# Exploring a minibinder interface on an L-proline carrier protein

The target was an L-proline carrier protein from Streptomycetaceae, and the sequence used may represent a single domain of it. The binding site was a mostly helical surface, bordered by loops, where greasy side chains lay among small polar and charged ones.

Target sequence: MTESTRTEGYEEIIAELTGFLEQRYLPEGESGLQPSSPLLEWGILTSLSTTELISFILERYRVSIPPEKIVGANFKNLDGITRLVVSLRDESADGM

Starting minibinder, 64 residues: MNKKKFSPEGREERKRIIAEIIELLDELGFGPFFFDPFEDIEEYREFAEALRRLVRLKREMKNQ

Here is the predicted structure of the unmutated complex.
Amino acid sequence: MTESTRTEGYEEIIAELTGFLEQRYLPEGESGLQPSSPLLEWGILTSLSTTELISFILERYRVSIPPEKIVGANFKNLDGITRLVVSLRDESADGM
Amino acid sequence: MNKKKFSPEGREERKRIIAEIIELLDELGFGPFFFDPFEDIEEYREFAEALRRLVRLKREMKNQ
């Protein structure tokens, strides 16, 4: 029931977020960010790029990330960010 | 210290931008851990612009 819906949303969202980061913050000709790639350790996410990513998420998905969720545990990699976005979208759609 | 690294004009501009960044972070509710120091004044300018844009987006979304 919930697993099918979550999996579909996850795959679409993680693909778009991956493309966003690769297109804007990786050197030209570099790609291959994985869900577990350590974005903070690699310097892909900084104060600036995290802010721009949050703006993209707000515009694209109409998801406003609460400040208390903007922590390293959630933003360490694409998997964590994607799961956060999926979770917040479920709350906005009454989490069914 | 090299005279080009921290010119008086660059230091003053950086101080103004940092003050604005702190105000924007407070408005967004982002804690001080969100703000990492930059080496280049242009990075401070870019961060401030990004924060201003996010504040504007949040306000517009709430009003719609």

All structures and binding outcomes here are computed predictions, and none was measured in an experiment.

At the start, a binder loop placed F30 against target I54, P67 and I70, while F34 and D36 formed backbone hydrogen bonds to target S47. The binder's second helix ran across the site, from E46 and F47 beside target L48 to M61 beside target L58 and R62.

Each mutant was made from the current lead, meaning the best design up to that point. Replacements such as A50N always refer to the binder.

## 1. A50N, L51S, R53H and L54W

Together, A50N, L51S, R53H and L54W sharply decreased predicted affinity. In the starting design, binder A50, L51 and L54 gathered around target T51, and R53 formed a salt bridge with target E59. The mutant could not be placed reliably on the target. Adding polarity and bulk to a snug helix face may have spoiled the fit.

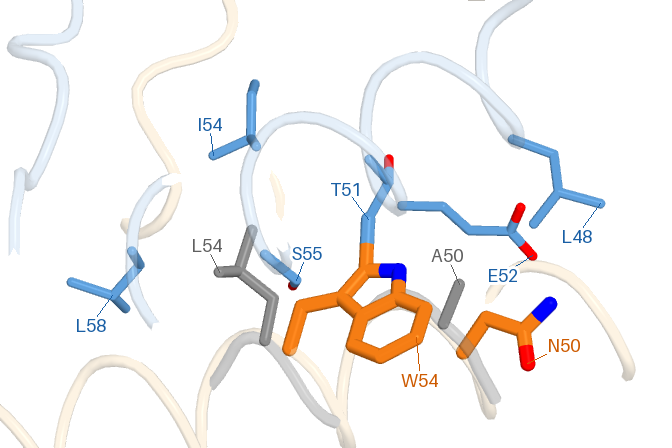
L54W and A50N near target T51, I54 and S55, with old side chains in gray, new ones in orange and target residues in blue. In every panel, a dashed line is a polar contact in that particular model; only those that persist from model to model count as bonds in the text.

## 2. L51K and M61E

The predicted effect of L51K with M61E was strongly negative. Binder L51 had rested on target T51, and M61 on target L58 and R62. Although glutamate can pair with arginine, no dependable complex emerged. One plausible reason is the cost of pulling charged groups out of water into places previously filled by nonpolar ones.

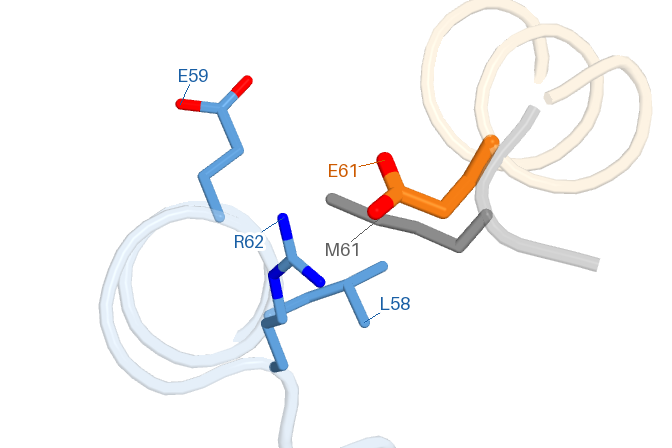
M61E beside target L58, E59 and R62.

## 3. F34W and M61F

F34W and M61F were expected to enhance affinity, and this mutant became the current lead. In the loop, W34 kept the backbone hydrogen bond to target S47, lay against target T50, I54 and I70, and added a hydrogen bond to target T51. Tryptophan has a ring NH to donate, which phenylalanine lacks.

On the helix, F61 covered target S64 as well as L58 and R62. Binder D36 also gained a hydrogen bond to target S47, and binder K58 to the backbone of target I65. The larger aromatic surfaces probably helped, though neither replacement was tested alone.

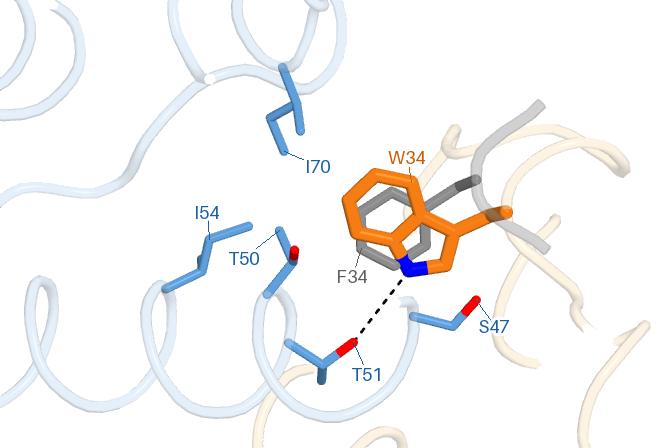
F34W among target S47, T50, T51, I54 and I70.

## 4. W34F, D36E, E46K and R53K

With W34F, D36E, E46K and R53K, predicted affinity was essentially unchanged, so the current lead stayed. F34 gave up the hydrogen bond to target T51, and E36 only brushed target S47. K46 grazed target L48 as glutamate had. K53 formed a salt bridge with target E59, whereas the current lead's R53 merely skimmed target S55. Gains and losses may have cancelled.

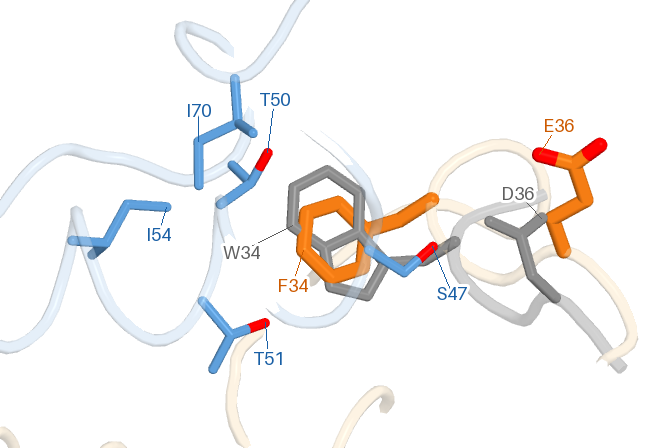
W34F and D36E near target S47, T50 and T51.

## 5. L28M, W34K, F47I and Q64F

Combining L28M, W34K, F47I and Q64F was predicted to diminish binding greatly. Binder L28, on the first helix, and Q64, at the tail, had been peripheral, while F47 had leaned on target S47 and L48. Losing the W34 ring from target T50, I54 and I70 is a reasonable suspect, but there was no trustworthy binding geometry in which to check.

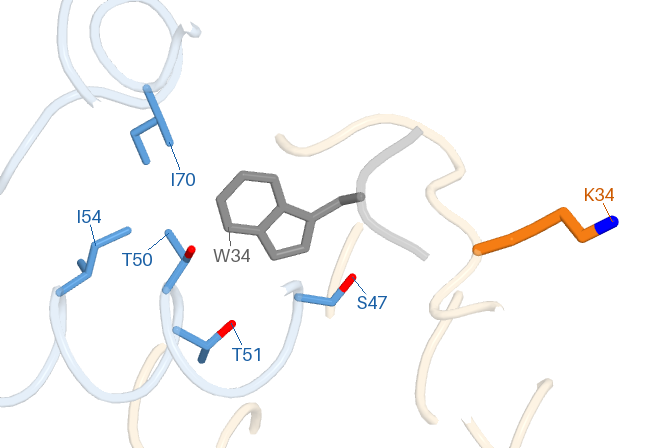
W34K superimposed on the current lead's pose, near target T50, I54 and I70.

## 6. L28E and L54P

Predicted affinity decreased steeply with L28E and L54P, and the binder's placement became uncertain. L28 had only grazed target P67, but L54 had sat centrally against target T51, I54 and S55. Proline lacks the backbone NH needed for helical hydrogen bonding, so it may have distorted the second helix as well as removing leucine's packing.

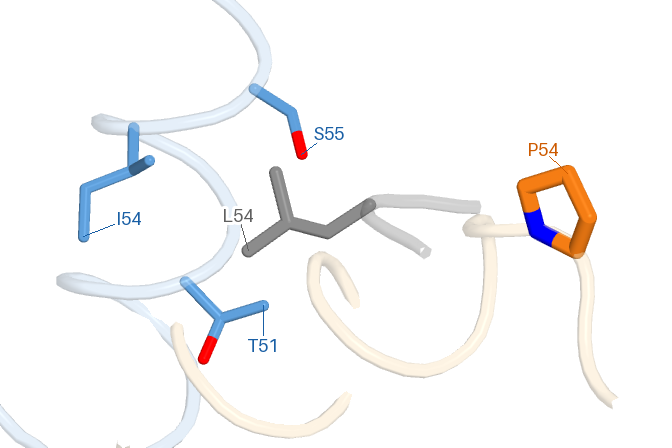
L54P overlaid on the current lead's pose, facing target T51, I54 and S55.

## 7. F47L and R53K

The predicted effect of F47L and R53K was roughly neutral, and the mutant was set aside. L47 still met target S47 but no longer packed against target L48. Binder D36 lost its hydrogen bond to target S47, while K53 paired with target E59. In this combination, at least, binder position 47 did not need a ring.

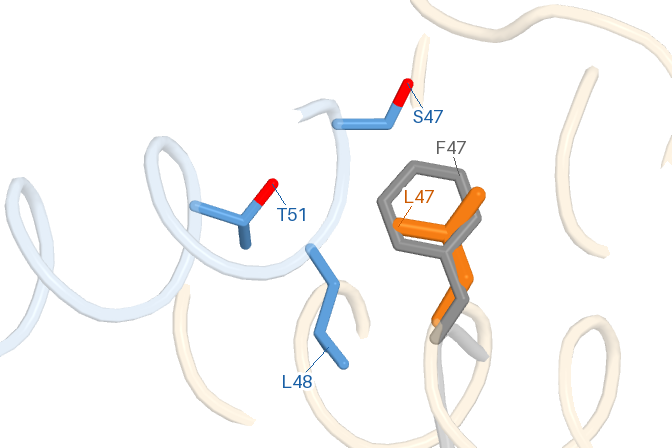
F47L next to target S47, L48 and T51.

## 8. L54T and L57F

L54T plus L57F was expected to reduce affinity substantially. These leucines had covered the target helix from T51 to E59, and the mutant had no convincing bound arrangement. Threonine is shorter, more polar and less comfortable in a helix, while phenylalanine needs more room. Either could have upset the fit.

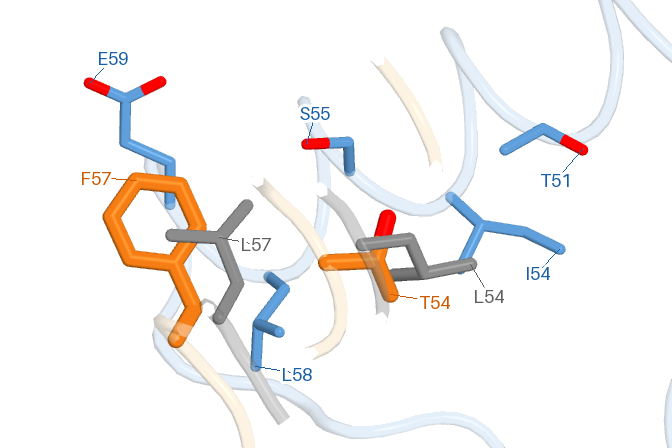
L54T and L57F along target T51, I54, S55, L58 and E59.

## 9. L28V, E46L, R53A and F61I

L28V, E46L, R53A and F61I had a large negative predicted effect. V28 stayed marginal at target P67, L46 settled onto target L48, and binder F30 gained packing against target I54. However, A53 made no lasting contact and I61 did not reach target S64. Binder L54 also lost its packing on target T51, and K58 its hydrogen bond to target I65. The new nonpolar contacts apparently could not offset a less well seated helix.

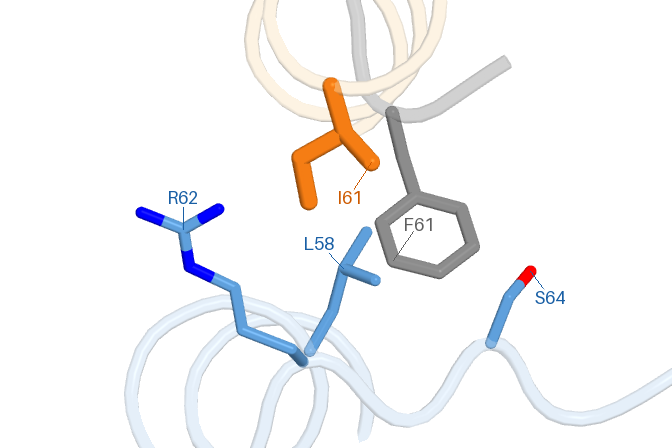
F61I beside target L58, R62 and S64.

## 10. L28V and L54W

With L28V and L54W, predicted affinity decreased. V28 again hardly met target P67. W54 retained target T51 and I54 but traded target S55 for I70. Meanwhile, binder W34 came away from target I54, and the hydrogen bonds from D36 to target S47 and from K58 to target I65 disappeared. A bulky ring at the center may have displaced its neighbors.

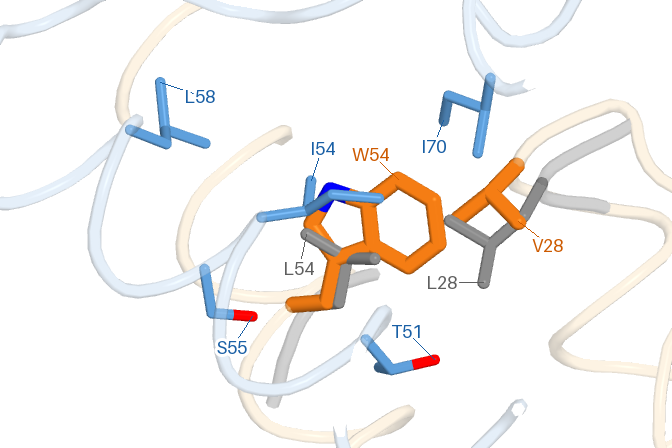
L54W and L28V, shown with target T51, I54, S55 and I70.

## 11. F47K and Q64W

F47K and Q64W were predicted to diminish binding markedly. K47 hydrogen-bonded to target S47 in place of phenylalanine's packing against target S47 and L48. That same serine gained packing from binder W34 but lost its bond to D36. W64, like glutamine, scarcely reached target R62. This suggests that a polar contact was a poor substitute for nonpolar bulk at binder position 47.

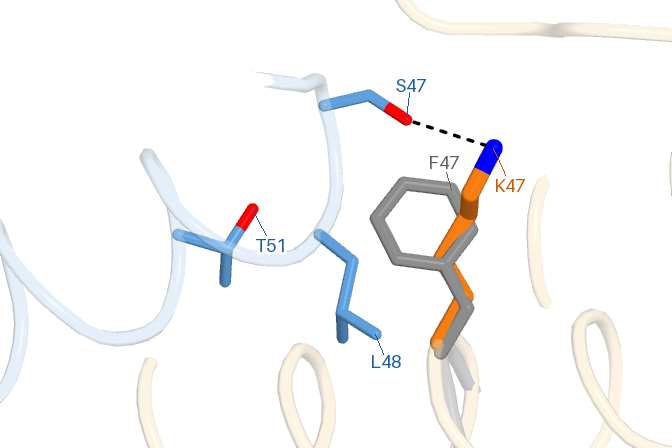
F47K near target S47, L48 and T51.

## 12. F30Y and F47I

F30Y with F47I brought a large decrease in predicted affinity. Yet Y30 still lay against target P67 and I70, and I47 against target S47 and L48. Elsewhere, D36 lost its bond to target S47 and L57 slipped off target L58. The contacts do not readily explain so large a drop. Burying tyrosine's hydroxyl or fitting isoleucine's branched shape into the helix may have been costly.

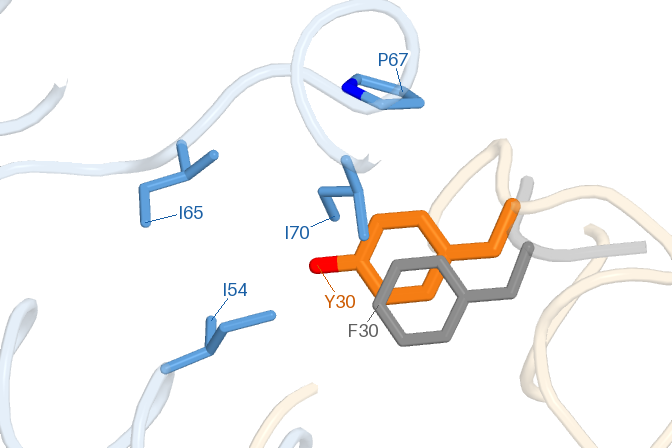
F30Y beside target I54, I65, P67 and I70.

## 13. F30V, W34Y, L54F and K58Y

For F30V, W34Y, L54F and K58Y, the predicted effect was heavily negative. V30 only skimmed target P67 and I70, and Y34 retained just the backbone hydrogen bond to target S47. F54 lost target T51, Y58 lacked lysine's hydrogen bonds to target S64 and I65, and L57 left target L58. Binder F33 moved against target I70, but that seemed insufficient when so much of the interface had thinned.

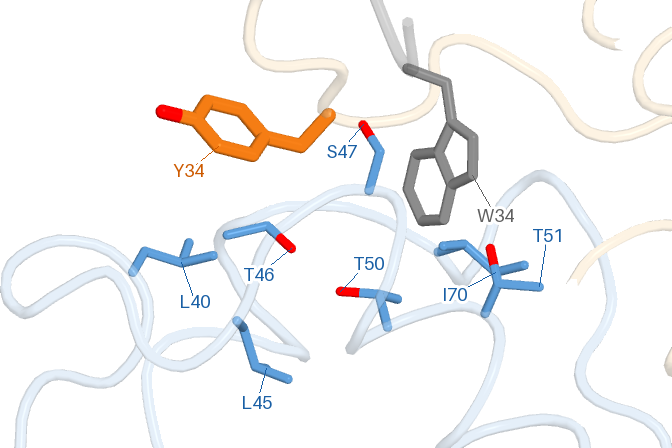
W34Y with target S47, T50, T51 and I70.

## 14. F30V, D36E, A50L and L57E

The set F30V, D36E, A50L and L57E was expected to reduce affinity severely, and it yielded no reliable complex. Binder A50 had fitted against target T51, where leucine might be too large. L57 had touched target S55, L58 and E59, so glutamate risked charge repulsion. Shrinking F30 may also have uncovered target P67 and I70, while D36E altered a hydrogen-bond partner of target S47.

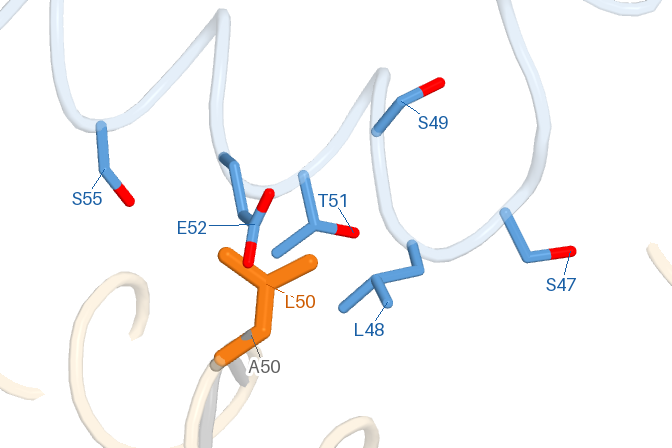
A50L placed on the current lead's pose, near target L48, T51 and E52.

## 15. W34T, D36Y, A50Y and L57R

After W34T, D36Y, A50Y and L57R, predicted affinity decreased sharply. The loop lost the ring that had covered target T50, I54 and I70, along with the aspartate bonded to target S47. The helix gained bulk opposite target T51 and charge opposite target L58 and E59. With the bound position unresolved, the cause could not be narrowed down.

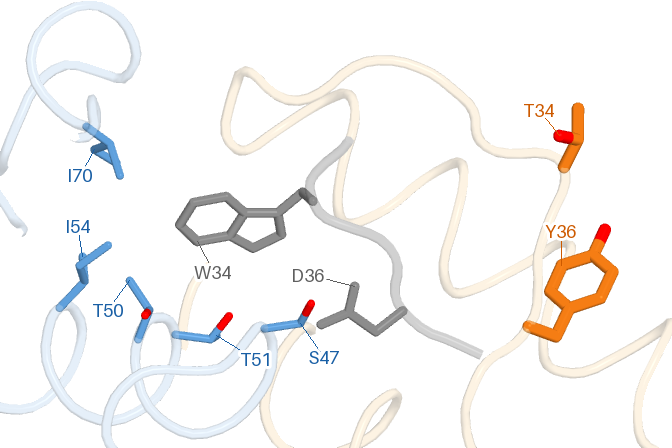
W34T and D36Y mapped onto the current lead's pose, near target S47, T50 and I70.

## 16. M1S, D36E, E46K and F47L

M1S, D36E, E46K and F47L were predicted to boost binding, and all were carried into the current lead. Binder position 1 remained out of steady contact. K46 packed against target L48, which glutamate had only grazed, while L47 kept target S47 but released L48. E36 gave up the hydrogen bond to target S47, and W34 gained packing there.

Lysine's long hydrocarbon stem may have taken over coverage of target L48, and its charge might suit nearby target E52. Still, D36E, E46K and F47L had all appeared in neutral mutants, so the credit belongs to the combination.

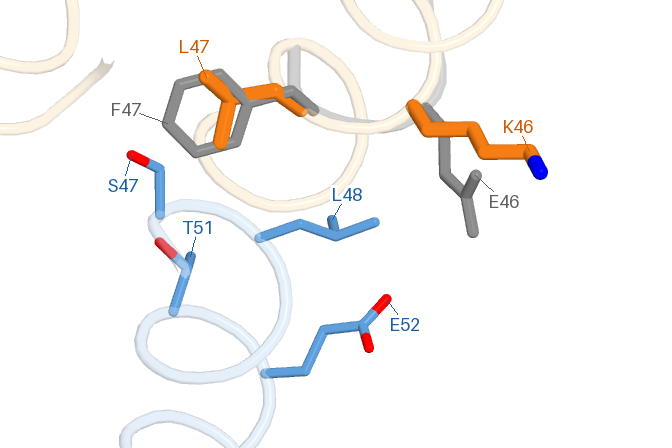
F47L and E46K beside target S47, L48, T51 and E52.

## 17. L28M and L57Y

L28M and L57Y had a strongly negative predicted effect, leaving no credible docked structure. L28 had been at the fringe near target P67, whereas L57 had nestled against target S55, L58 and E59. As with phenylalanine in mutant 8, a ring may have fitted poorly there, although neither was tested alone.

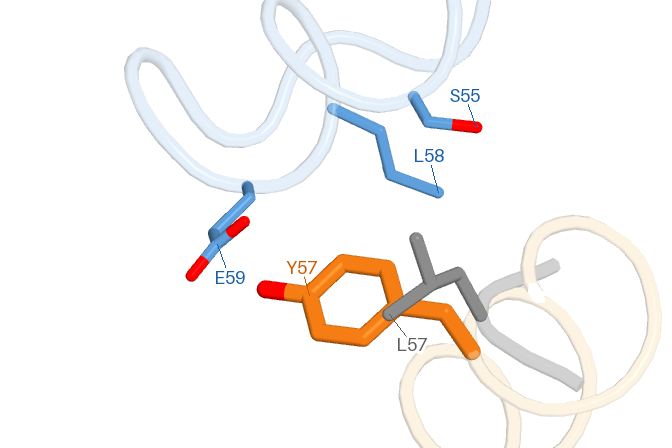
L57Y facing target S55, L58 and E59.

## The resulting design

Mutant 16 was the best overall, with higher predicted affinity than the start. It carried F34W and M61F from mutant 3, plus M1S, D36E, E46K and F47L, and its interface was modelled with confidence.

Final sequence: SNKKKFSPEGREERKRIIAEIIELLDELGFGPFWFEPFEDIEEYRKLAEALRRLVRLKREFKNQ

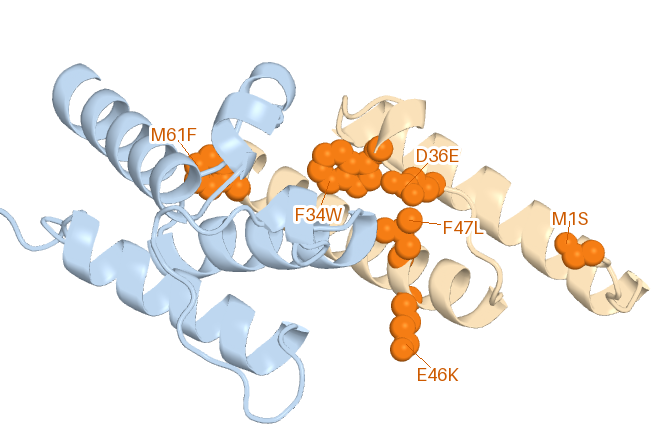
The final complex, with the target in pale blue, the binder in pale orange and side chains that differ from the start as orange spheres.

## What this target wants from a binder

The predictions favored a closely fitted nonpolar helix face. Small A50 and leucines 51, 54 and 57 of the binder followed the target helix from T51 to E59. Aromatic binder residues flanked this core: F30 against target P67 and I70, W34 against target S47, T50 and I70, and F61 against target L58, R62 and S64.

Polar contacts completed the modelled interface. Binder W34 hydrogen-bonded to target S47 and T51, K58 reached target S64 and the backbone of I65, and R53 paired with target E59, as lysine also could. The hydrogen bond from binder D36 was dispensable. Near target S47 and L48, the best combination was binder K46 with L47, though phenylalanine also served at position 47.

Because replacements always came in groups, the warnings are inferences. The predictions disfavored designs that removed the ring at binder position 30 or 34, put tyrosine at 30, 34 or 58, or used lysine or isoleucine at 47. Above all, they favored keeping position 50 small and the central leucines free of charge, polar groups, proline and bulky rings.